# Side-chain changes at a nanobody–toxin interface

A phenylalanine on a strand near the amino terminus of the target, a toxin, is the landmark of the site examined here. Beside this strand, helices present hydrophobic side chains among arginines and aspartates. The binder is a nanobody. All structures and outcomes come from computational prediction, and none has been measured in an experiment.

Target sequence: MNSSFRITPRAASDLRDIAGYTLMTWGRKQRDDYLRELDKRFNWLAENPTRGKPREDIREGYRSYSQGSHVIFYLVRDTCIDIIGVLHQRMDVLSYFDESDQ

Starting nanobody sequence: QVQLQESGGGLVQPGGSLRLSCAASGFTLSFLFMYWVRQAPEKGLEWVSTIFSNGDFKYYKDSVKGRFTVSRDNAKNTLYLQMNSLKPEDAAQYYCAAGFTESGTEFDYRGQGTQVTVSS

The two are predicted to dock like this:
């Protein structure tokens, strides 16, 4: 049952923004419920890494999975997954990932 | 239902060491910030340390850097604070807390605390 996932600094920032937005918009209970479901999904994806949709339209190896109002982006590693972004479903995905260090 | 339970406090002489534990239940958020905060008699809460729940980011109050180490148990929802070279000014009720910011001045959950007493 123990998950093997890591969260990149950018994905951590996404999660902090989601926590702030959901608190302001829906209040603590709904924020906590929503974040708890995201955490469950991260663990589930770590156990089932191929269940997300391939996103080679962005970059080789990327996968995504929709959860509520957000789309989880991740990479599959040898022994874990990396959560690399948690984007609102209305965000421009290509722009988000194009601001990498290139 | 979120619950945090601290343990490991006690009486120690100056220069001694203690290891505090914080068992979390009712949530398993791997991206939650956890904090150690403390309160001496007739003083407000003082932030001590912050850790992101996956262990990637750790922060310390300047007065405890090099003496205290925050860590988490890889297997469970358990947070630790290793306190070395304890000083009388470290004596306080220590609380484990959790929230969604790096700053330990705002938190959503807090335990009941465990007492650390430093005396010669």
């Amino acid at each position: 049952m123990n998950s093997s996932f890591r969260i990149t600094p950018r994905a951590a920032s996404d999660l902090r923004d989601i926590a702030g937005y959901t608190l302001m918009t829906w209040g603590r209970k709904q924020r906590d419920d929503y974040l708890r479901e995201l955490d469950k999904r991260f663990n589930w994806l770590a156990e089932n890494p191929t269940r997300g949709k391939p996103r080679e339209d962005i970059r080789e190896g990327y996968r995504s999975y929709s959860q509520g109002s957000h789309v989880i982006f991740y990479l599959v590693r040898d022994t874990c997954i990396d959560i690399i972004g948690v984007l609102h479903q209305r965000m421009d995905v290509l722009s988000y990932f194009d601001e990498s260090d290139q | 239902q979120v619950q945090l339970q601290e343990s490991g406090g006690g009486l120690v002489q100056p220069g001694g060491s203690l290891r505090l534990s914080c068992a979390a239940s009712g949530f398993t958020l791997s991206f939650l910030f956890m904090y150690w905060v403390r309160q001496a008699p007739e003083k407000g809460l003082e932030w001590v340390s912050t850790i992101f729940s996956n262990g990637d980011f750790k922060y310390y109050k300047d007065s405890v850097k090099g003496r205290f180490t925050v860590s988490r148990d890889n297997a469970k929802n358990t947070l630790y604070l290793q306190m070395n070279s304890l000083k009388p000014e470290d004596a306080a009720q220590y609380y484990c807390a959790a929230g969604f910011t790096e700053s330990g001045t705002e938190f959503d959950y807090r335990g009941q605390g465990t007492q650390v007493t430093v005396s010669s």

Numbering is sequential along each chain and follows no antibody scheme. In the starting model, the binding loop CDR1 places Phe31 against target Ile7, Leu15, Leu35, Asp39 and Phe42. CDR2 lies by target Ile7, Pro9 and Ala12, while CDR3 forms salt bridges with target Arg16, Arg28 and Arg31. Each variant is made from, and compared with, the best design so far, called the working design.

## Variant 1: L29S, N54T and T101E

The L29S, N54T, T101E variant is predicted to bind the target worse. In the working design, binder Leu29 rests against target Leu35 and Asp39, binder Asn54 grazes target Ile7, and binder Thr101 has no stable partner. Serine would offer less hydrophobic surface than leucine, but the variant cannot be placed reliably, and no single change can be blamed.

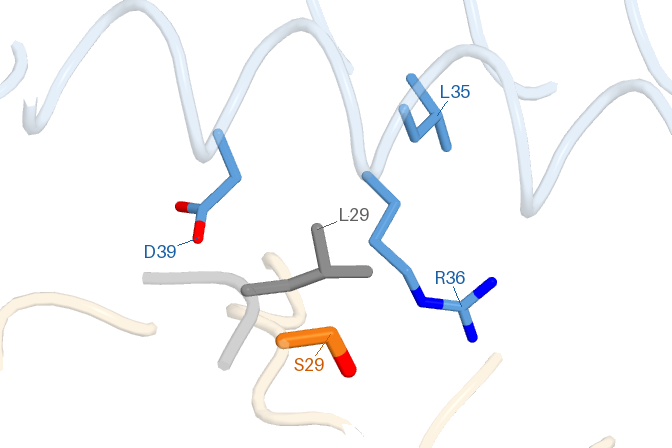
L29S, overlaid on the earlier pose, near target Leu35, Arg36 and Asp39, with the old side chain gray, the new one orange and target residues blue. These views use one predicted model apiece and draw its polar contacts as dashes; the text counts only contacts that most of the models share.

## Variant 2: L29F

L29F is worth a look because it impairs predicted binding. This CDR1 change keeps the position hydrophobic but replaces the leucine that meets target Leu35 and Asp39 with a larger, rigid ring. The ring may fit poorly in this version of the loop, although there is no dependable pose to confirm it. The working design is unchanged.

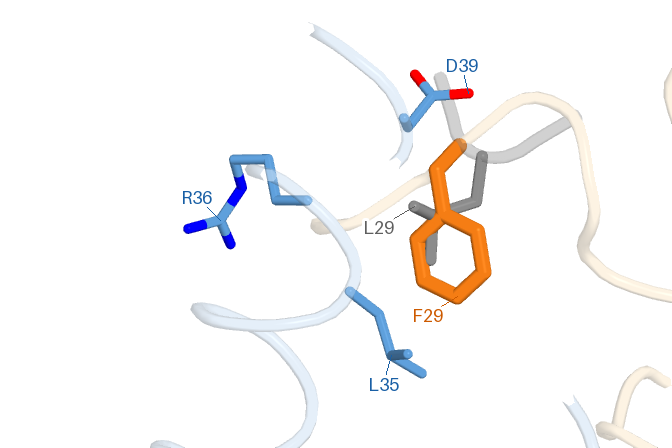
L29F beside target Leu35, Arg36 and Asp39.

## Variant 3: L29F, S53H and F57T

With L29F, S53H and F57T, predicted affinity is lower than for the working design. In CDR2, Ser53 has no persistent contact to lose, whereas Phe57 lies against target Pro9. The new contacts are uncertain. Since L29F is unfavorable alone in this background, the result says little about either CDR2 change.

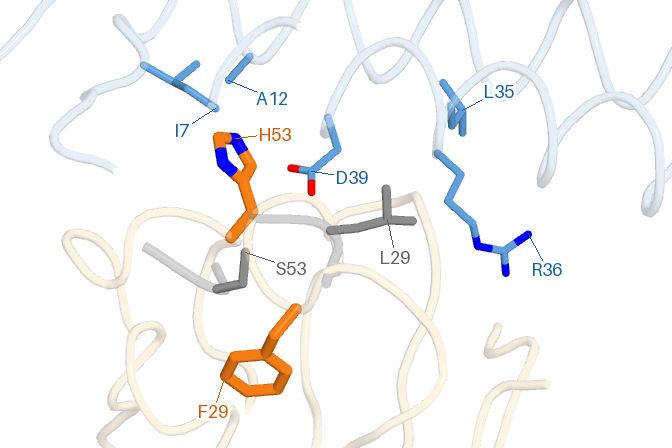
L29F and S53H, overlaid on the earlier pose, with target Ile7, Ala12, Leu35, Arg36 and Asp39.

## Variant 4: L29N, F57Y and E102Y

The L29N, F57Y, E102Y variant is expected to bind more weakly. It puts a polar amide where leucine meets target Leu35, adds a hydroxyl to the ring on target Pro9, and removes the CDR3 charge that pairs with target Arg16. Any of these could contribute, and the modelled complex is too uncertain to distinguish them.

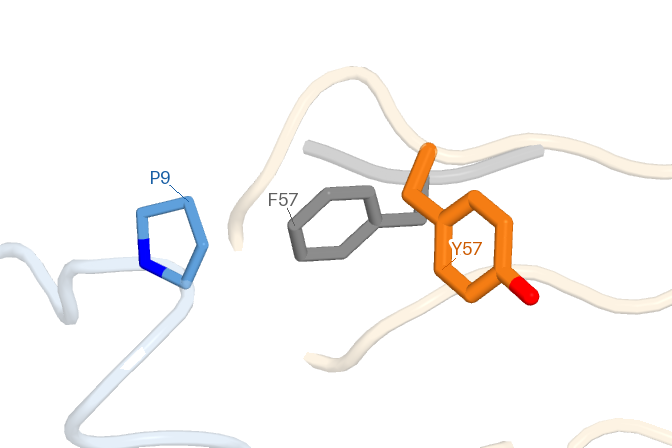
F57Y, overlaid on the earlier pose, beside target Pro9.

## Variant 5: S53Q

S53Q is of interest because it leaves predicted binding about where it was. Binder Ser53 makes no lasting contact, but the longer glutamine reaches target Phe5, packing against it and hydrogen bonding to its backbone. Meanwhile, binder Glu102 loses its salt bridge with target Arg16. The gain and the loss may cancel, and the variant is not adopted.

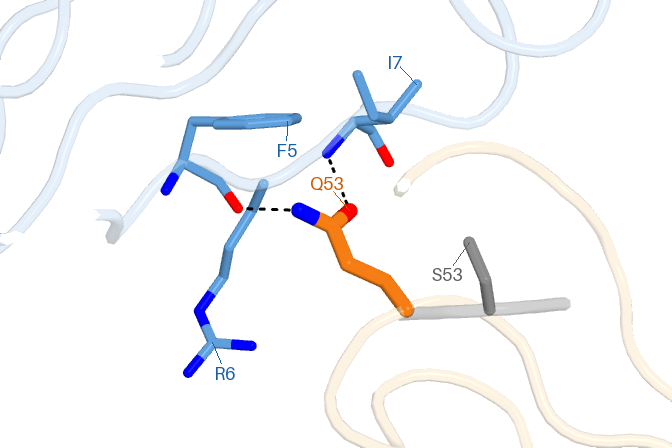
S53Q beside target Phe5, Arg6 and Ile7.

## Variant 6: E102Y

For E102Y, computed affinity falls below that of the working design. Binder Glu102 pairs with the positive charge of target Arg16, which a neutral tyrosine cannot do. The lost charge or the added bulk could be responsible, though the variant has no trustworthy pose. Glutamate stays.

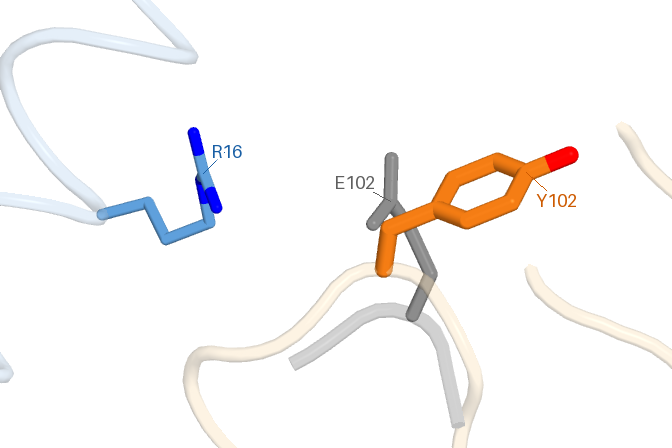
E102Y beside target Arg16.

## Variant 7: S30R and F31L

The S30R, F31L variant is predicted to bind about as well as the working design. Binder Arg30 keeps the serine's contact with target Phe5, exchanges a backbone hydrogen bond to target Asp39 for a salt bridge, and adds a hydrogen bond to target Asn43. The smaller Leu31 of the binder retains only target Asp39 and Phe42, and binder Leu29 leaves target Leu35. New polar contacts appear to offset lost hydrophobic packing, and the starting sequence remains the working design.

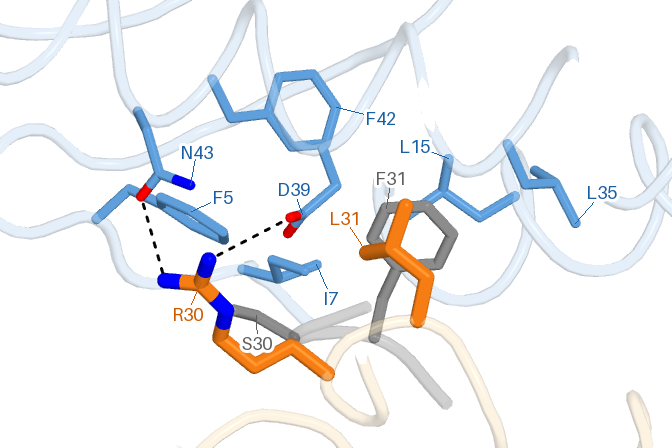
S30R and F31L among target Phe5, Ile7, Leu15, Leu35, Asp39, Phe42 and Asn43.

## Variant 8: S30R, F31L and S53Q

The combination of S30R, F31L and S53Q deserves attention because it improves predicted binding. Binder Leu31 meets target Phe5, Leu15, Leu35, Asp39 and Phe42, covering most of the phenylalanine's former site. Target Ile7, which it does not reach, is contacted by binder Gln53. Binder Arg30 lies on target Phe5 and hydrogen bonds to target Asn43.

The surrounding interface also shifts. Binder Thr28, Asn54 and Phe100 gain packing against target Asp39, Arg6 and Arg16, respectively, while binder Leu29, Phe52 and Phe57 release target Leu35, Ile7 and Pro9. Neither S53Q nor the CDR1 pair helps separately, which suggests that they cooperate to reseat the loops. All three changes enter the working design.

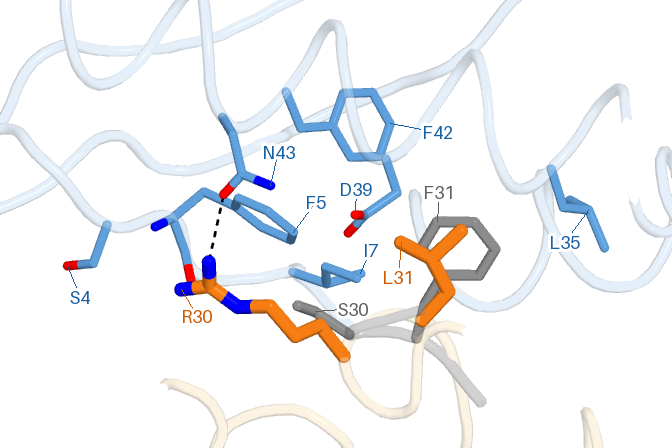
S30R and F31L with target Ser4, Phe5, Ile7, Leu35, Asp39, Phe42 and Asn43.

## Variant 9: T28R and N54L

With T28R and N54L, predicted affinity is far lower. In the working design, binder Asn54 now sits against target Arg6 and Ile7 and hydrogen bonds to the backbone of the latter, a bond that a leucine side chain cannot make. Binder Thr28 touches target Asp39, and an arginine there could be crowded or repelled by nearby target Arg36. Both explanations are tentative, since the changes come together and the pose is unresolved.

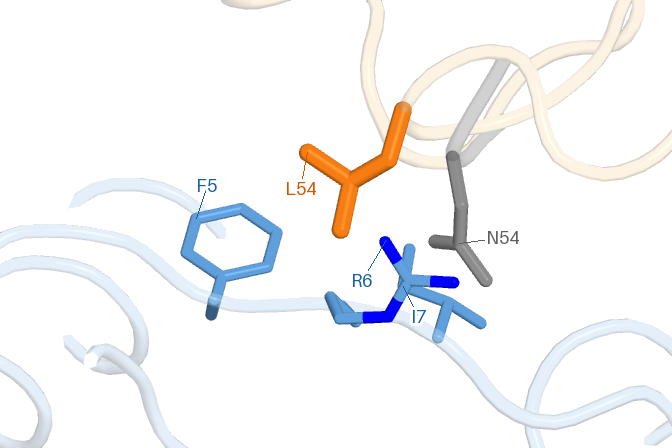
N54L, overlaid on the earlier pose, beside target Phe5, Arg6 and Ile7.

## Variant 10: F33Y

The F33Y variant binds worse, according to the prediction. Phe33 in CDR1 has no steady partner, and tyrosine only brushes target Ala12. Binder Phe52 and Phe57 gain contacts with target Ala12 and Pro9, respectively, but binder Asn54 loses its hydrogen bond to the target Ile7 backbone. The added hydroxyl may displace CDR2, costing more than the new packing returns. Phenylalanine is retained.

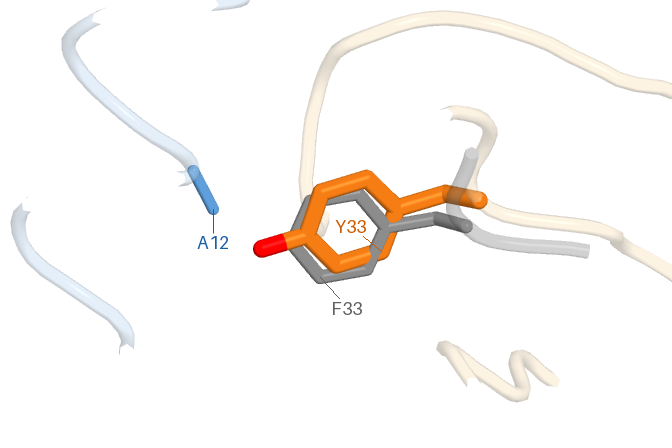
F33Y near target Ala12.

## Variant 11: G26R

G26R is worth a look because it greatly impairs predicted binding. Gly26 in CDR1 hydrogen bonds through its backbone to target Arg36. Arginine brings a like charge close to that residue and restricts a backbone that glycine leaves flexible. Either effect could disturb the loop, but no reliable placement shows which, and the change is dropped.

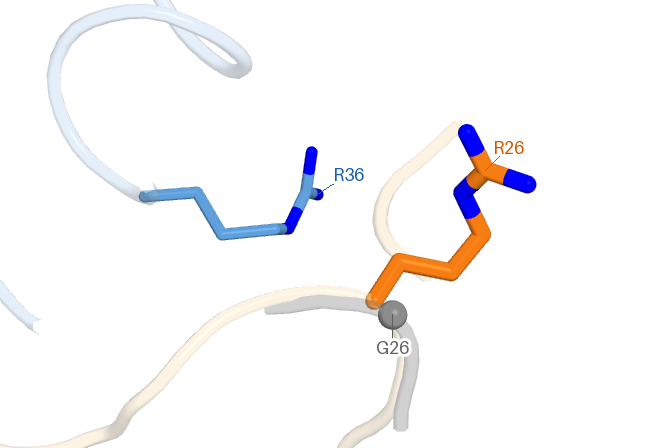
G26R beside target Arg36.

## Variant 12: F57T and T101S

With F57T and T101S, modelled affinity is higher than for the working design. Binder position 57 makes no sustained contact as either phenylalanine or threonine. In CDR3, Thr101 packs against target Arg16, whereas serine only skims it. These contacts do not explain the gain, and neither change is tested alone. Both are carried forward.

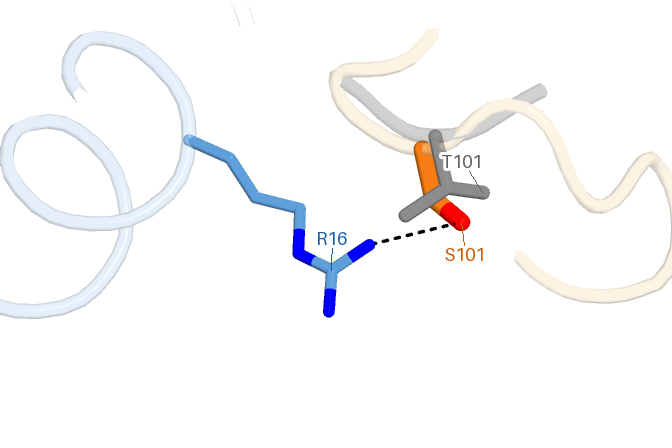
T101S beside target Arg16.

## Variant 13: R30F and N54F

The R30F, N54F variant is predicted to bind far worse. Binder Arg30 rests on target Phe5, and binder Asn54 fits against target Arg6 and Ile7. A phenylalanine at position 54 adds bulk and lacks the amide that can bond to the target backbone. That is a plausible cause, but the pose is uncertain and R30F may contribute as well.

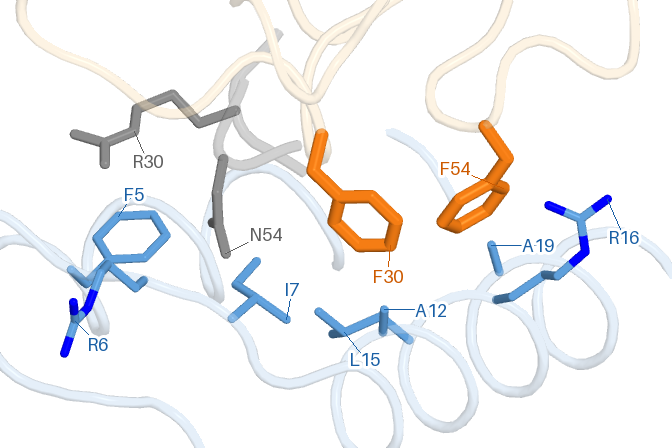
R30F and N54F with target Phe5, Arg6, Ile7, Ala12, Leu15, Arg16 and Ala19.

## Variant 14: F27Y, L31T and D108I

The combination of F27Y, L31T and D108I is of interest because it sharply weakens predicted binding. Binder Phe27, which lies against target Arg36, gains a hydroxyl. Binder Leu31 gives way to a smaller, more polar residue at its site among target Phe5, Leu35, Asp39 and Phe42. Binder Asp108, which forms a salt bridge with target Arg31 and a backbone hydrogen bond to target Arg28, loses its charge. The last two changes look chemically costly, but they are not isolated and no credible pose emerges.

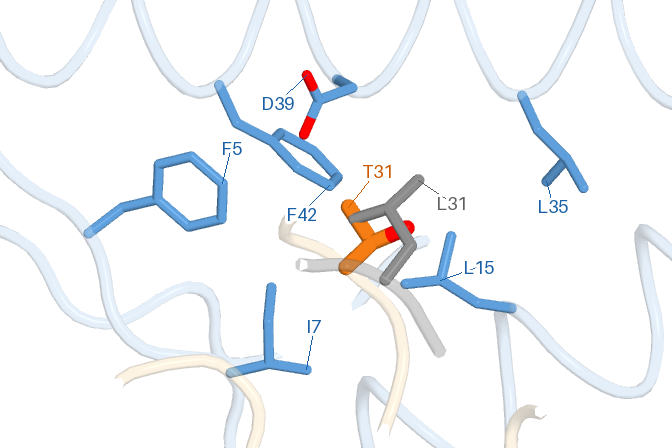
L31T among target Phe5, Ile7, Leu15, Leu35, Asp39 and Phe42.

## Variant 15: N54G

For N54G, expected affinity is far below that of the working design. Glycine removes the side chain that packs against target Arg6 and Ile7 and bonds to the Ile7 backbone, and it may also loosen CDR2. Although the new contacts cannot be read, this single change isolates the importance of binder Asn54. It also suggests that losing the asparagine contributes to the outcomes of variants 9 and 13.

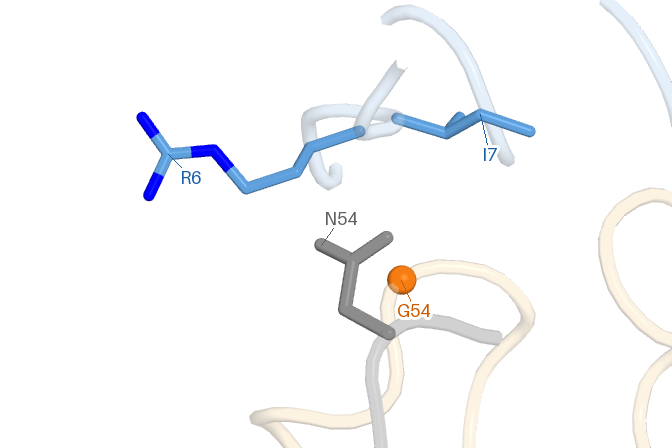
N54G beside target Arg6 and Ile7.

## Variant 16: L29F

The L29F variant is predicted to bind better. In this background, neither leucine nor phenylalanine at binder position 29 touches the target consistently. The gains appear nearby, where binder Thr28 reaches target Arg36 and binder Phe33 reaches target Ala12, so the ring may act by shaping CDR1. The same change is unfavorable in variant 2, where Leu29 still contacts the target, and its withdrawal from the interface may have made room for the ring. L29F joins the working design.

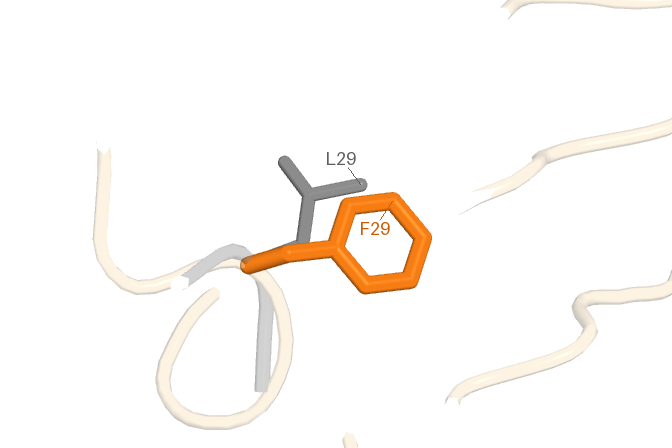
L29F, with no target residue close enough to be drawn.

## Variant 17: T28M and N54Q

The pairing of T28M and N54Q deserves attention because it greatly reduces predicted binding. Binder Met28 keeps the threonine's contact with target Asp39 but trades target Arg36 for Asp32 and Leu35. Binder Gln54 preserves the contact with target Arg6 and the hydrogen bond to the target Ile7 backbone, yet no longer packs against Ile7. Both longer side chains may fit less closely, though their effects cannot be separated. Keeping the hydrogen bond is evidently not enough, and the variant is set aside.

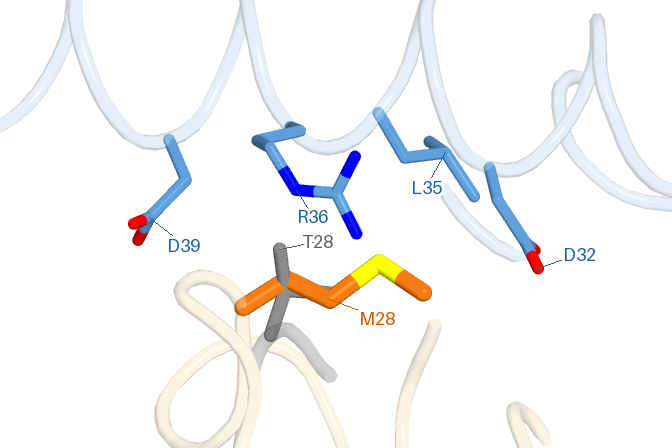
T28M with target Asp32, Leu35, Arg36 and Asp39.

## The resulting design and the preferences of the site

The best design overall is variant 16, which carries L29F, S30R, F31L, S53Q, F57T and T101S. It is predicted to bind far better than the starting nanobody, and its interface is modelled with confidence.

Final nanobody sequence: QVQLQESGGGLVQPGGSLRLSCAASGFTFRLLFMYWVRQAPEKGLEWVSTIFQNGDTKYYKDSVKGRFTVSRDNAKNTLYLQMNSLKPEDAAQYYCAAGFSESGTEFDYRGQGTQVTVSS

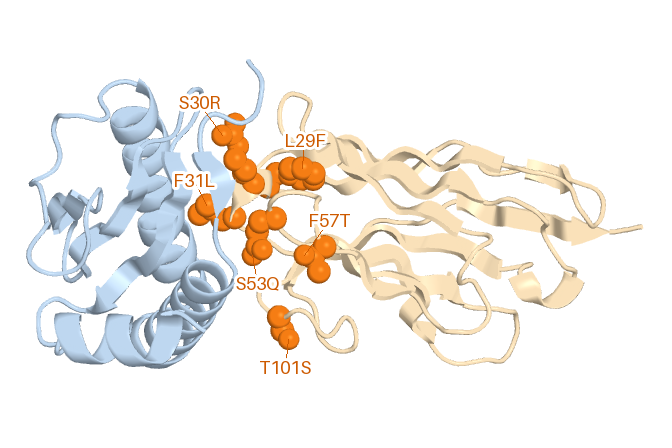
The whole final complex, with the target pale blue, the binder pale orange and the side chains that differ from the start as orange spheres.

The predictions favor a hydrophobic side chain at binder position 31, seated among target Phe5, Leu15, Leu35 and Phe42. Leucine serves well when accompanied by binder Arg30 on target Phe5 and binder Gln53 on target Ile7. Along the target strand, they favor the short amide of binder Asn54, which combines close packing with a hydrogen bond to the backbone. Compact Thr28 suits the binder position facing target Arg36 and Asp39, while binder Phe29 is favored only in the later background, where it makes no steady contact.

Around this core, the model pairs binder Asp56 and Asp108 with target Arg6 and Arg31, respectively. Binder Phe100 covers target Arg16, Ala19 and Leu35, and binder Tyr109 hydrogen bonds to target Arg31 and Asp32. The case for these acidic and aromatic residues rests on their contacts, since none is changed alone.

In the binder, the predictions argue against replacing Asn54, putting arginine in place of Gly26, and introducing tyrosine at Phe33 or Glu102. They also favor judging each change together with its neighbors, because one that is neutral or harmful in one background can improve predicted binding in another.